The target is the TnpV protein from Rhodomicrobium.

Target sequence: MMKEAMRIESKFATRRKGYLAQSHPALYAELEKTGQLNQHLDEIGRQARQMMERIFEEKKPEIEAIKDAEEGEIKETQAWLMAEEIALHEVVLTL

Starting minibinder sequence: DEELRKYRAIEIARRYALKFLEALENGDVEAAGRILQIIFDILYEAGLDDEDDESFFRFIRIAVRLYERKKKKKKKKKKKKQ

In silico complex, binder last:
């Protein structure tokens, strides 16, 4: 459980690094020059994971009310995939 | 560069995974199968495996199981009607 959260945060952090290097090179260079890059990336990764979890928790009661096991699994999978998409665009790929 | 290319491929595959689940939800097993093939093609071309994104590949394993179950139900229903 803790290892899964850290892996998700690391994935988001790595994607953020690519975003900054490509789309905001001056900010990237400043963060690297001042030794703040890793701290920034870690914080973004944490924020994105937390947003994913918040989005899923909002959907969780609806999913748990689904009686058909297969439909429930489809909806749960959809919720996690959508939560990641939202967190990616709202936290990681934006300033 | 290679790492960024892989993440962008996963992002595209995730959007297809959402479309795949919609197709399954609508009972369109044929469309779901075509979309699943697109997902596999993206993953293979990019050289991706579960070490690159464990959570996404967990979803892929779930997707395959759901697809096979739906396909089996549809084939069983067709055979029963004959």
């Amino acid at each position: 459980m803790m290892k899964e959260a850290m892996r998700i945060e690391s994935k988001f952090a790595t994607r953020r690094k690519g975003y900054l290097a490509q789309s905001h090179p001056a900010l990237y260079a400043e963060l690297e020059k001042t030794g703040q890059l890793n701290q920034h990336l870690d914080e973004i990764g944490r924020q994105a994971r937390q947003m994913m979890e918040r989005i899923f928790e909002e959907k969780k009661p609806e999913i748990e009310a689904i009686k058909d096991a297969e439909e429930g699994e489809i909806k749960e999978t959809q919720a996690w995939l959508m939560a990641e998409e939202i967190a990616l665009h709202e936290v990681v790929l934006t300033l | 560069d290679e790492e960024l290319r892989k993440y962008r491929a996963i992002e595209i595959a995730r959007r297809y995974a959402l479309k795949f689940l919609e197709a399954l939800e609508n009972g369109d097993v044929e469309a779901a199968g075509r979309i699943l093939q697109i997902i596999f093609d993206i993953l293979y071309e990019a050289g991706l495996d579960d070490e690159d994104d464990e959570s996404f590949f967990r979803f892929i394993r779930i997707a395959v199981r759901l697809y096979e179950r739906k396909k089996k139900k549809k084939k069983k229903k067709k055979k029963k009607k004959q």

All structures and changes in binding described here are predicted, not measured.

Introduce E11→I/E25→K into the binder and the result is a large predicted decline in binding. The mutant cannot be placed reliably on the target. Both glutamates originally form salt bridges, E11 with target R15 and E25 with target K75, so removing one charge and reversing the other plausibly spoils the electrostatic match. The starting design remains the incumbent.

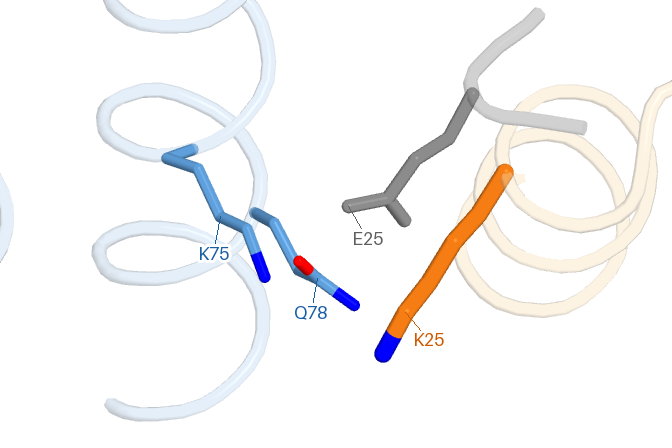
E25→K near target K75 and Q78, with the old side chain gray, the new one orange and target residues blue. Dashes in these pictures mark polar contacts in a single prediction; a bond that most other predictions lack is treated as absent in the text.

With R15→Q/E22→V applied, modelled binding is reduced. Binder R15 pairs with target E85, which the neutral glutamine only grazes. Position 22 is marginal to target Q78 before and after, although binder E25 loses its hydrogen bond to that residue. The missing salt bridge is a likely contributor.

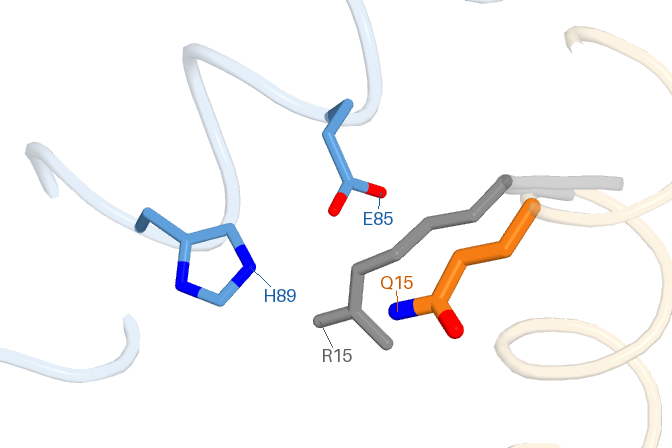
R15→Q near target E85 and H89.

R15→V/D53→E/E54→Y/S55→Y is predicted to impair binding severely. Binder E53 preserves the salt bridge to target K11, but V15 and Y54 give up those to target E85 and R7. The new Y55 lies against target I8, M52, W80 and L81, and the binder shifts position. The added packing apparently fails to offset the other changes.

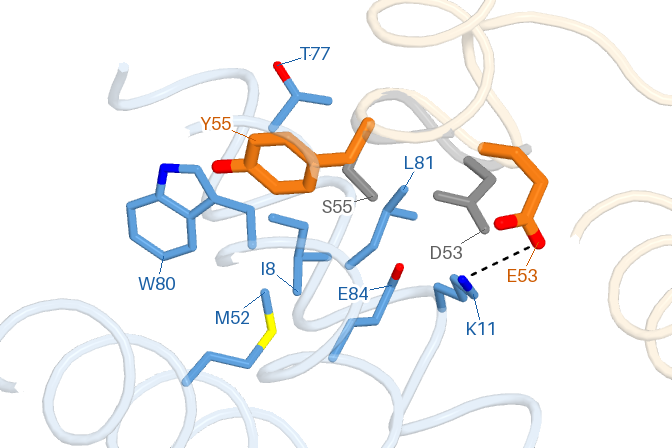
S55→Y and D53→E near target I8, K11, M52, W80 and L81, with the old binder overlaid on the new pose.

Carrying A17→K/E54→M, the design is expected to bind far more weakly than the incumbent. No dependable arrangement of the complex emerges. Methionine cannot reproduce the salt bridge from binder E54 to target R7, and lysine puts a long, charged chain where alanine just reaches the hydrophobic target L81.

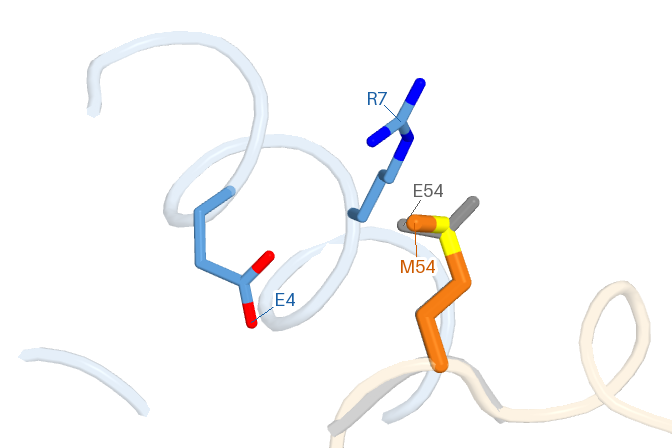
E54→M near target E4 and R7, overlaid on the earlier pose.

With E3→H/R15→Y, the predicted hold on the target loosens greatly. Binder position 3 retains little of its contact with target T14, and Y15 finds no lasting partner. Again a decline accompanies the loss of the bridge to target E85, suggesting that a positive charge matters here.

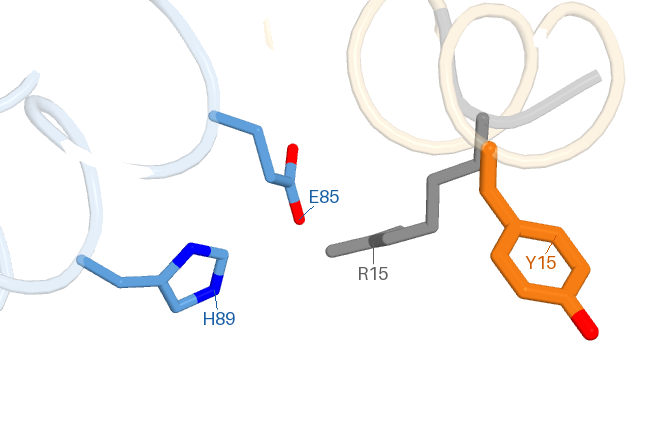
R15→Y near target E85 and H89.

Introduce R14→K/L21→K/I62→F/L66→V and computed binding falls steeply. The mutant has no well-defined binding mode. In the incumbent, R14 bridges target E84 and E85, L21 rests on target I74, T77 and Q78, and I62 and L66 cover target E70, E73 and I74. A charge in place of L21 could be costly, but the four effects cannot be separated.

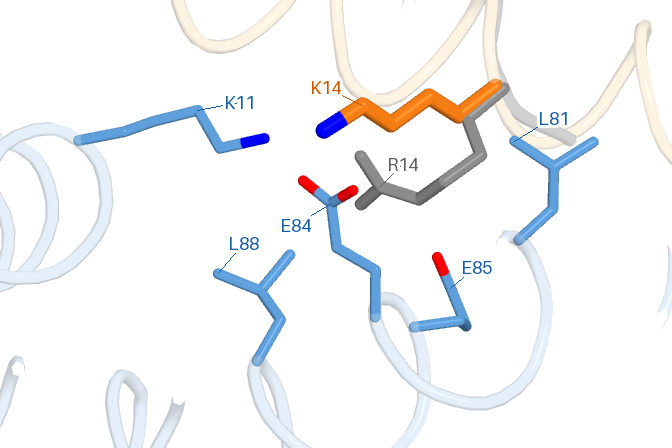
R14→K near target L81, E84, E85 and L88, overlaid on the earlier pose.

With E3→L/Y7→S/L18→M/L21→H applied, predicted binding is sharply reduced. The mutant's placement is uncertain, leaving only the old contacts as a guide. Serine removes a ring that lies on target K11 and T14, while methionine and histidine replace two leucines along the target helix from I74 to M82, possibly disrupting its nonpolar packing.

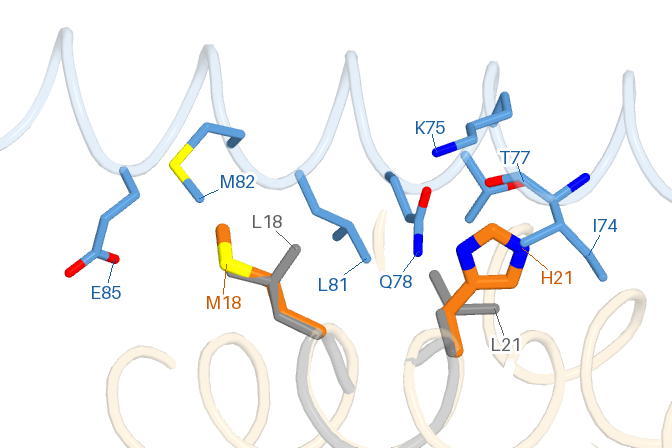
L21→H and L18→M near target I74, T77, Q78, L81 and M82, overlaid on the earlier pose.

Y7→F/E25→Y is predicted to improve binding. Binder position 25 trades polar bonds to target K75 and Q78 for packing against target E71, I74 and K75, while F7 keeps target T14 and exchanges K11 for R15. Binder L24 also reaches target I74, and binder S55 hydrogen-bonds to target K11. Broader coverage around I74 may outweigh the packing lost near the binder's N-terminus. This mutant becomes the incumbent.

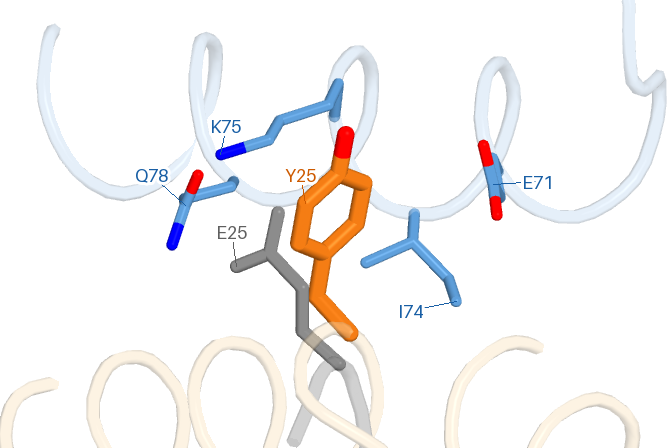
E25→Y near target E71, I74, K75 and Q78.

Carrying L18→F/L66→I, the design is modelled as a much weaker binder than the incumbent. Binder F18 keeps target L81 and M82 but exchanges Q78 for E85, and binder I66 meets target E70 instead of E73. Binder L21, L24 and Y25 lose contact with target T77, I74 and E71, respectively, which may matter more than the packing gained at binder L4 and F7.

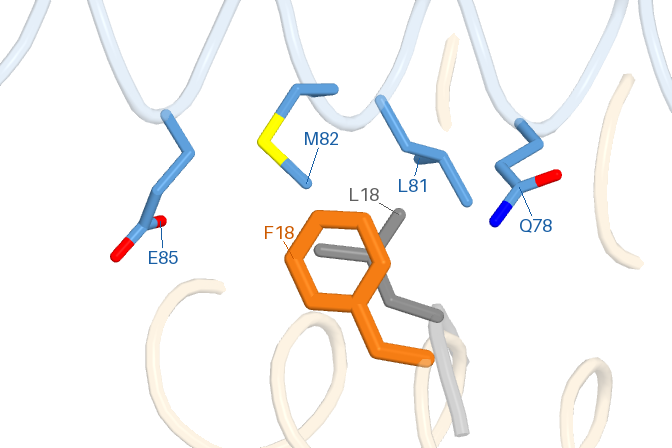
L18→F near target Q78, L81, M82 and E85.

With R8→Q/R69→H, the computed hold is essentially unchanged. Binder Q8 loses a hydrogen bond to target Q22 but also removes a positive charge beside target R15. Binder H69 replaces a salt bridge to target E70 with a hydrogen bond and packing. These exchanges may cancel, and the incumbent stays.

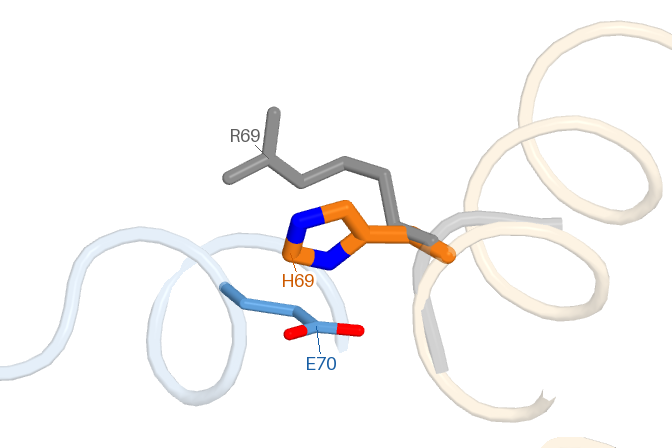
R69→H near target E70.

Introduce E11→D/L18→I and predicted binding improves. The shorter D11 keeps the salt bridge to target R15, though not the contact with target L88. Binder I18 still covers target Q78, L81 and M82 and adds a backbone hydrogen bond to Q78, while binder E22 gains a bridge to target K75. These conservative mutations may let the first helix seat better, and both are carried forward.

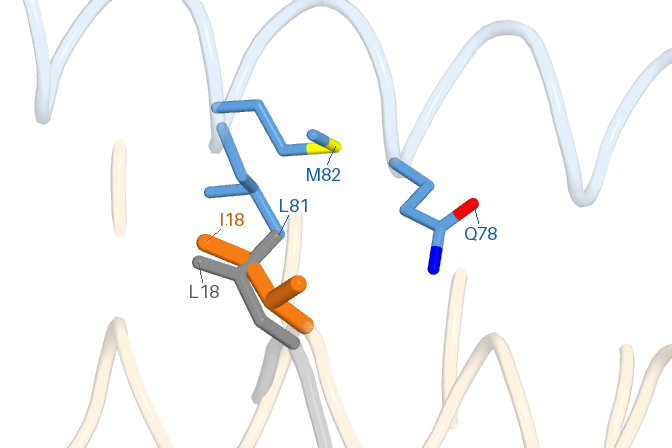
L18→I near target Q78, L81 and M82.

With R14→N/A17→H applied, binding is expected to be greatly reduced. No reliable complex is obtained. Asparagine lacks the reach and charge with which binder R14 lies along target L81 and E84 and pairs with E85, and histidine may crowd the space beside target L81.

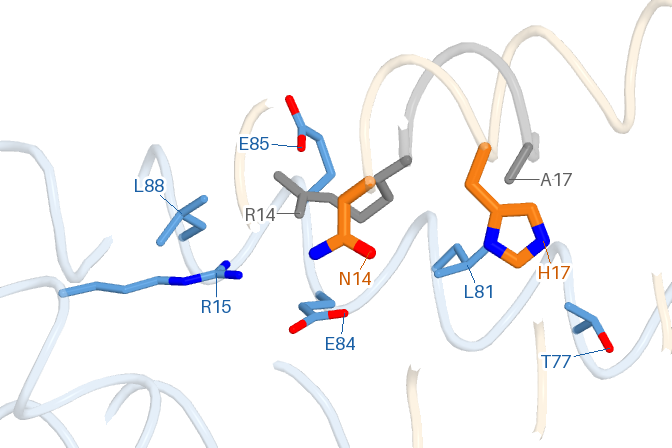
R14→N and A17→H near target T77, L81, E84 and E85.

Y44→K/F59→H/I62→T/R69→K improves modelled binding. Binder H59 preserves the ring's contacts with target T77, W80 and L81, binder T62 settles against target E73, and binder K69 adds packing to the salt bridge with target E70. Position 44 stays off the interface, while binder Y25 gains target I66. More polar side chains may suit this acidic stretch of the target, although no mutation is isolated. All four enter the incumbent.

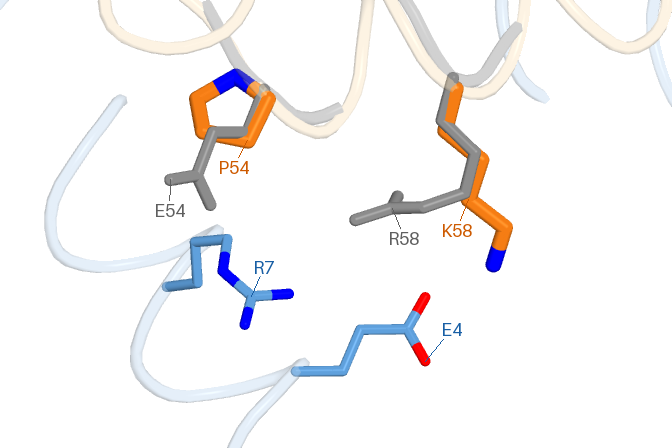
R58→K and E54→P near target E4 and R7.

Carrying E54→P/R58→K, a mutant made just before those four mutations is predicted to bind about as well as its own parent, the E11→D/L18→I incumbent. Its salt bridges from positions 54 and 58 to target R7 and E4 both disappear, which suggests that these pairs contribute little. Neither mutation is carried forward.

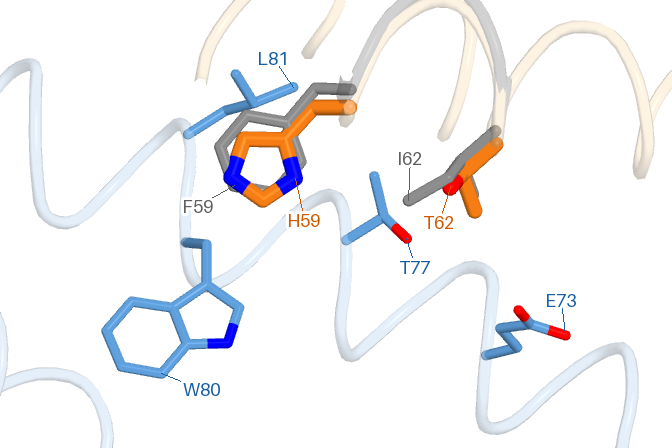
F59→H and I62→T near target E73, T77, W80 and L81.

With F7→L/R14→I added to the latest incumbent, the predicted hold loosens drastically. The binder's position is left unresolved. Leucine replaces a ring resting on target R15, and isoleucine cannot pair with target E84 and E85. Lysine, asparagine and isoleucine at position 14 have each accompanied this result, hinting that arginine's shape matters as well as its charge.

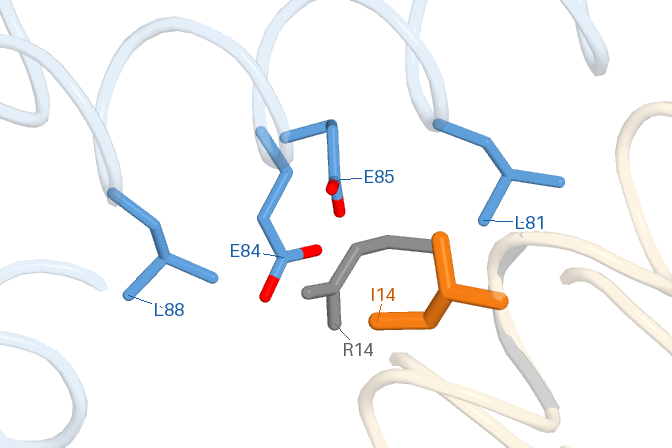
R14→I near target L81, E84, E85 and L88, overlaid on the earlier pose.

Introduce L21→R/E54→S and what follows is a large decline in computed binding. Again no trustworthy placement is found. Binder E54 now merely sits near the like-charged target E4, so suspicion falls on arginine, which brings charge and bulk to the leucine's site against target I74, T77 and Q78.

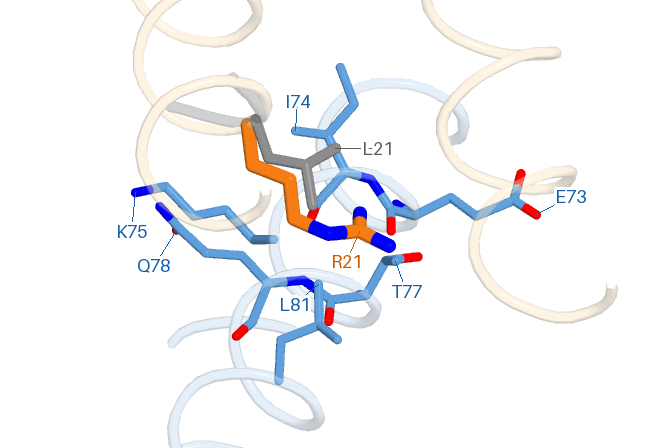
L21→R near target I74, T77 and Q78, overlaid on the earlier pose.

With F7→D/I18→W applied, predicted binding is maintained. Binder D7 gains a salt bridge to target R15, while W18 keeps target Q78 and M82 but leaves L81. Gain and loss may balance, and bulk at position 18 seems insufficient to explain the earlier phenylalanine result. The incumbent is retained.

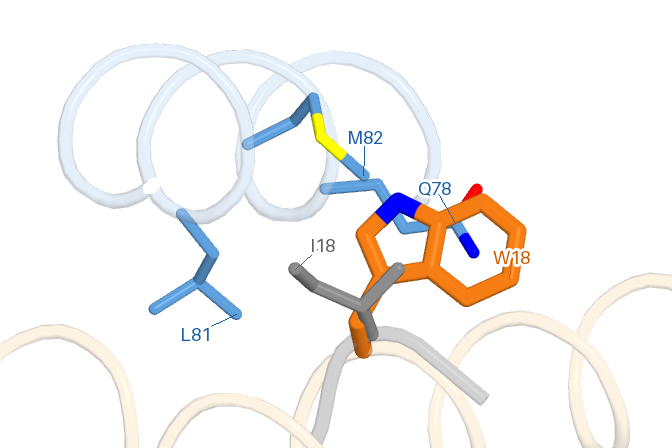
I18→W near target Q78, L81 and M82.

L4→A/E54→Q is expected to make little difference to binding. Alanine gives up contact with target Q22, whereas glutamine removes a negative charge near target E4 and hydrogen-bonds to target R7. The effects may be small or opposed, and neither mutation is kept.

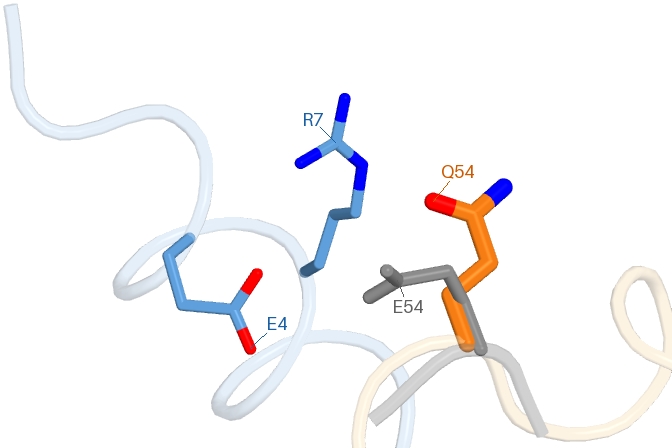
E54→Q near target E4 and R7.

Carrying F56→W/R65→D, the design is predicted to be a far weaker binder than the incumbent. Tryptophan loses the phenylalanine's contact with target L81, aspartate cannot pair with target E73 as arginine does, and binder D53 loses its bridge to target K11. Poorer packing and charge reversal could both contribute.

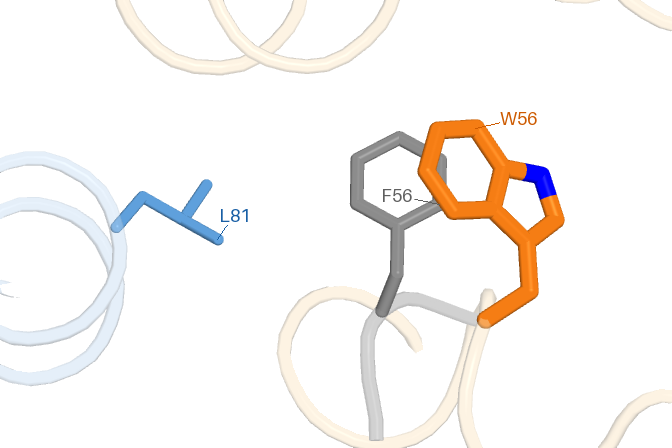
F56→W near target L81.

The best design combines Y7→F/E11→D/L18→I/E25→Y/Y44→K/F59→H/I62→T/R69→K. It is predicted to bind far better than the starting design, with a confidently modelled interface.

Final sequence: DEELRKFRAIDIARRYAIKFLEALYNGDVEAAGRILQIIFDILKEAGLDDEDDESFFRHIRTAVRLYEKKKKKKKKKKKKKQ

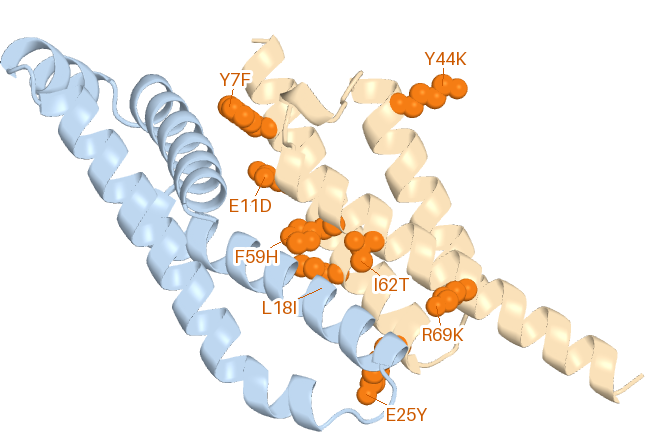
The final complex, with the target pale blue, the binder pale orange and side chains that differ from the start as orange spheres.

The predictions favor a binder that covers the target helix from I74 to M82 with largely nonpolar side chains: isoleucine at binder position 18, leucine at 21 and 24, tyrosine at 25, phenylalanine at 56 and a ring such as histidine at 59. Around this core they favor complementary charges, with arginines at 14 and 15 facing target E84 and E85, acidic residues at 11 and 53 facing target R15 and K11, and basic residues at 65 and 69 facing target E73 and E70. Binder positions 4, 8, 54 and 58 appear more permissive.

Because the mutations come in groups, these preferences are inferences. The changes most consistently disfavored in the binder are replacing R14 or R15, placing a polar or charged residue at 21, and putting a larger polar side chain at 17.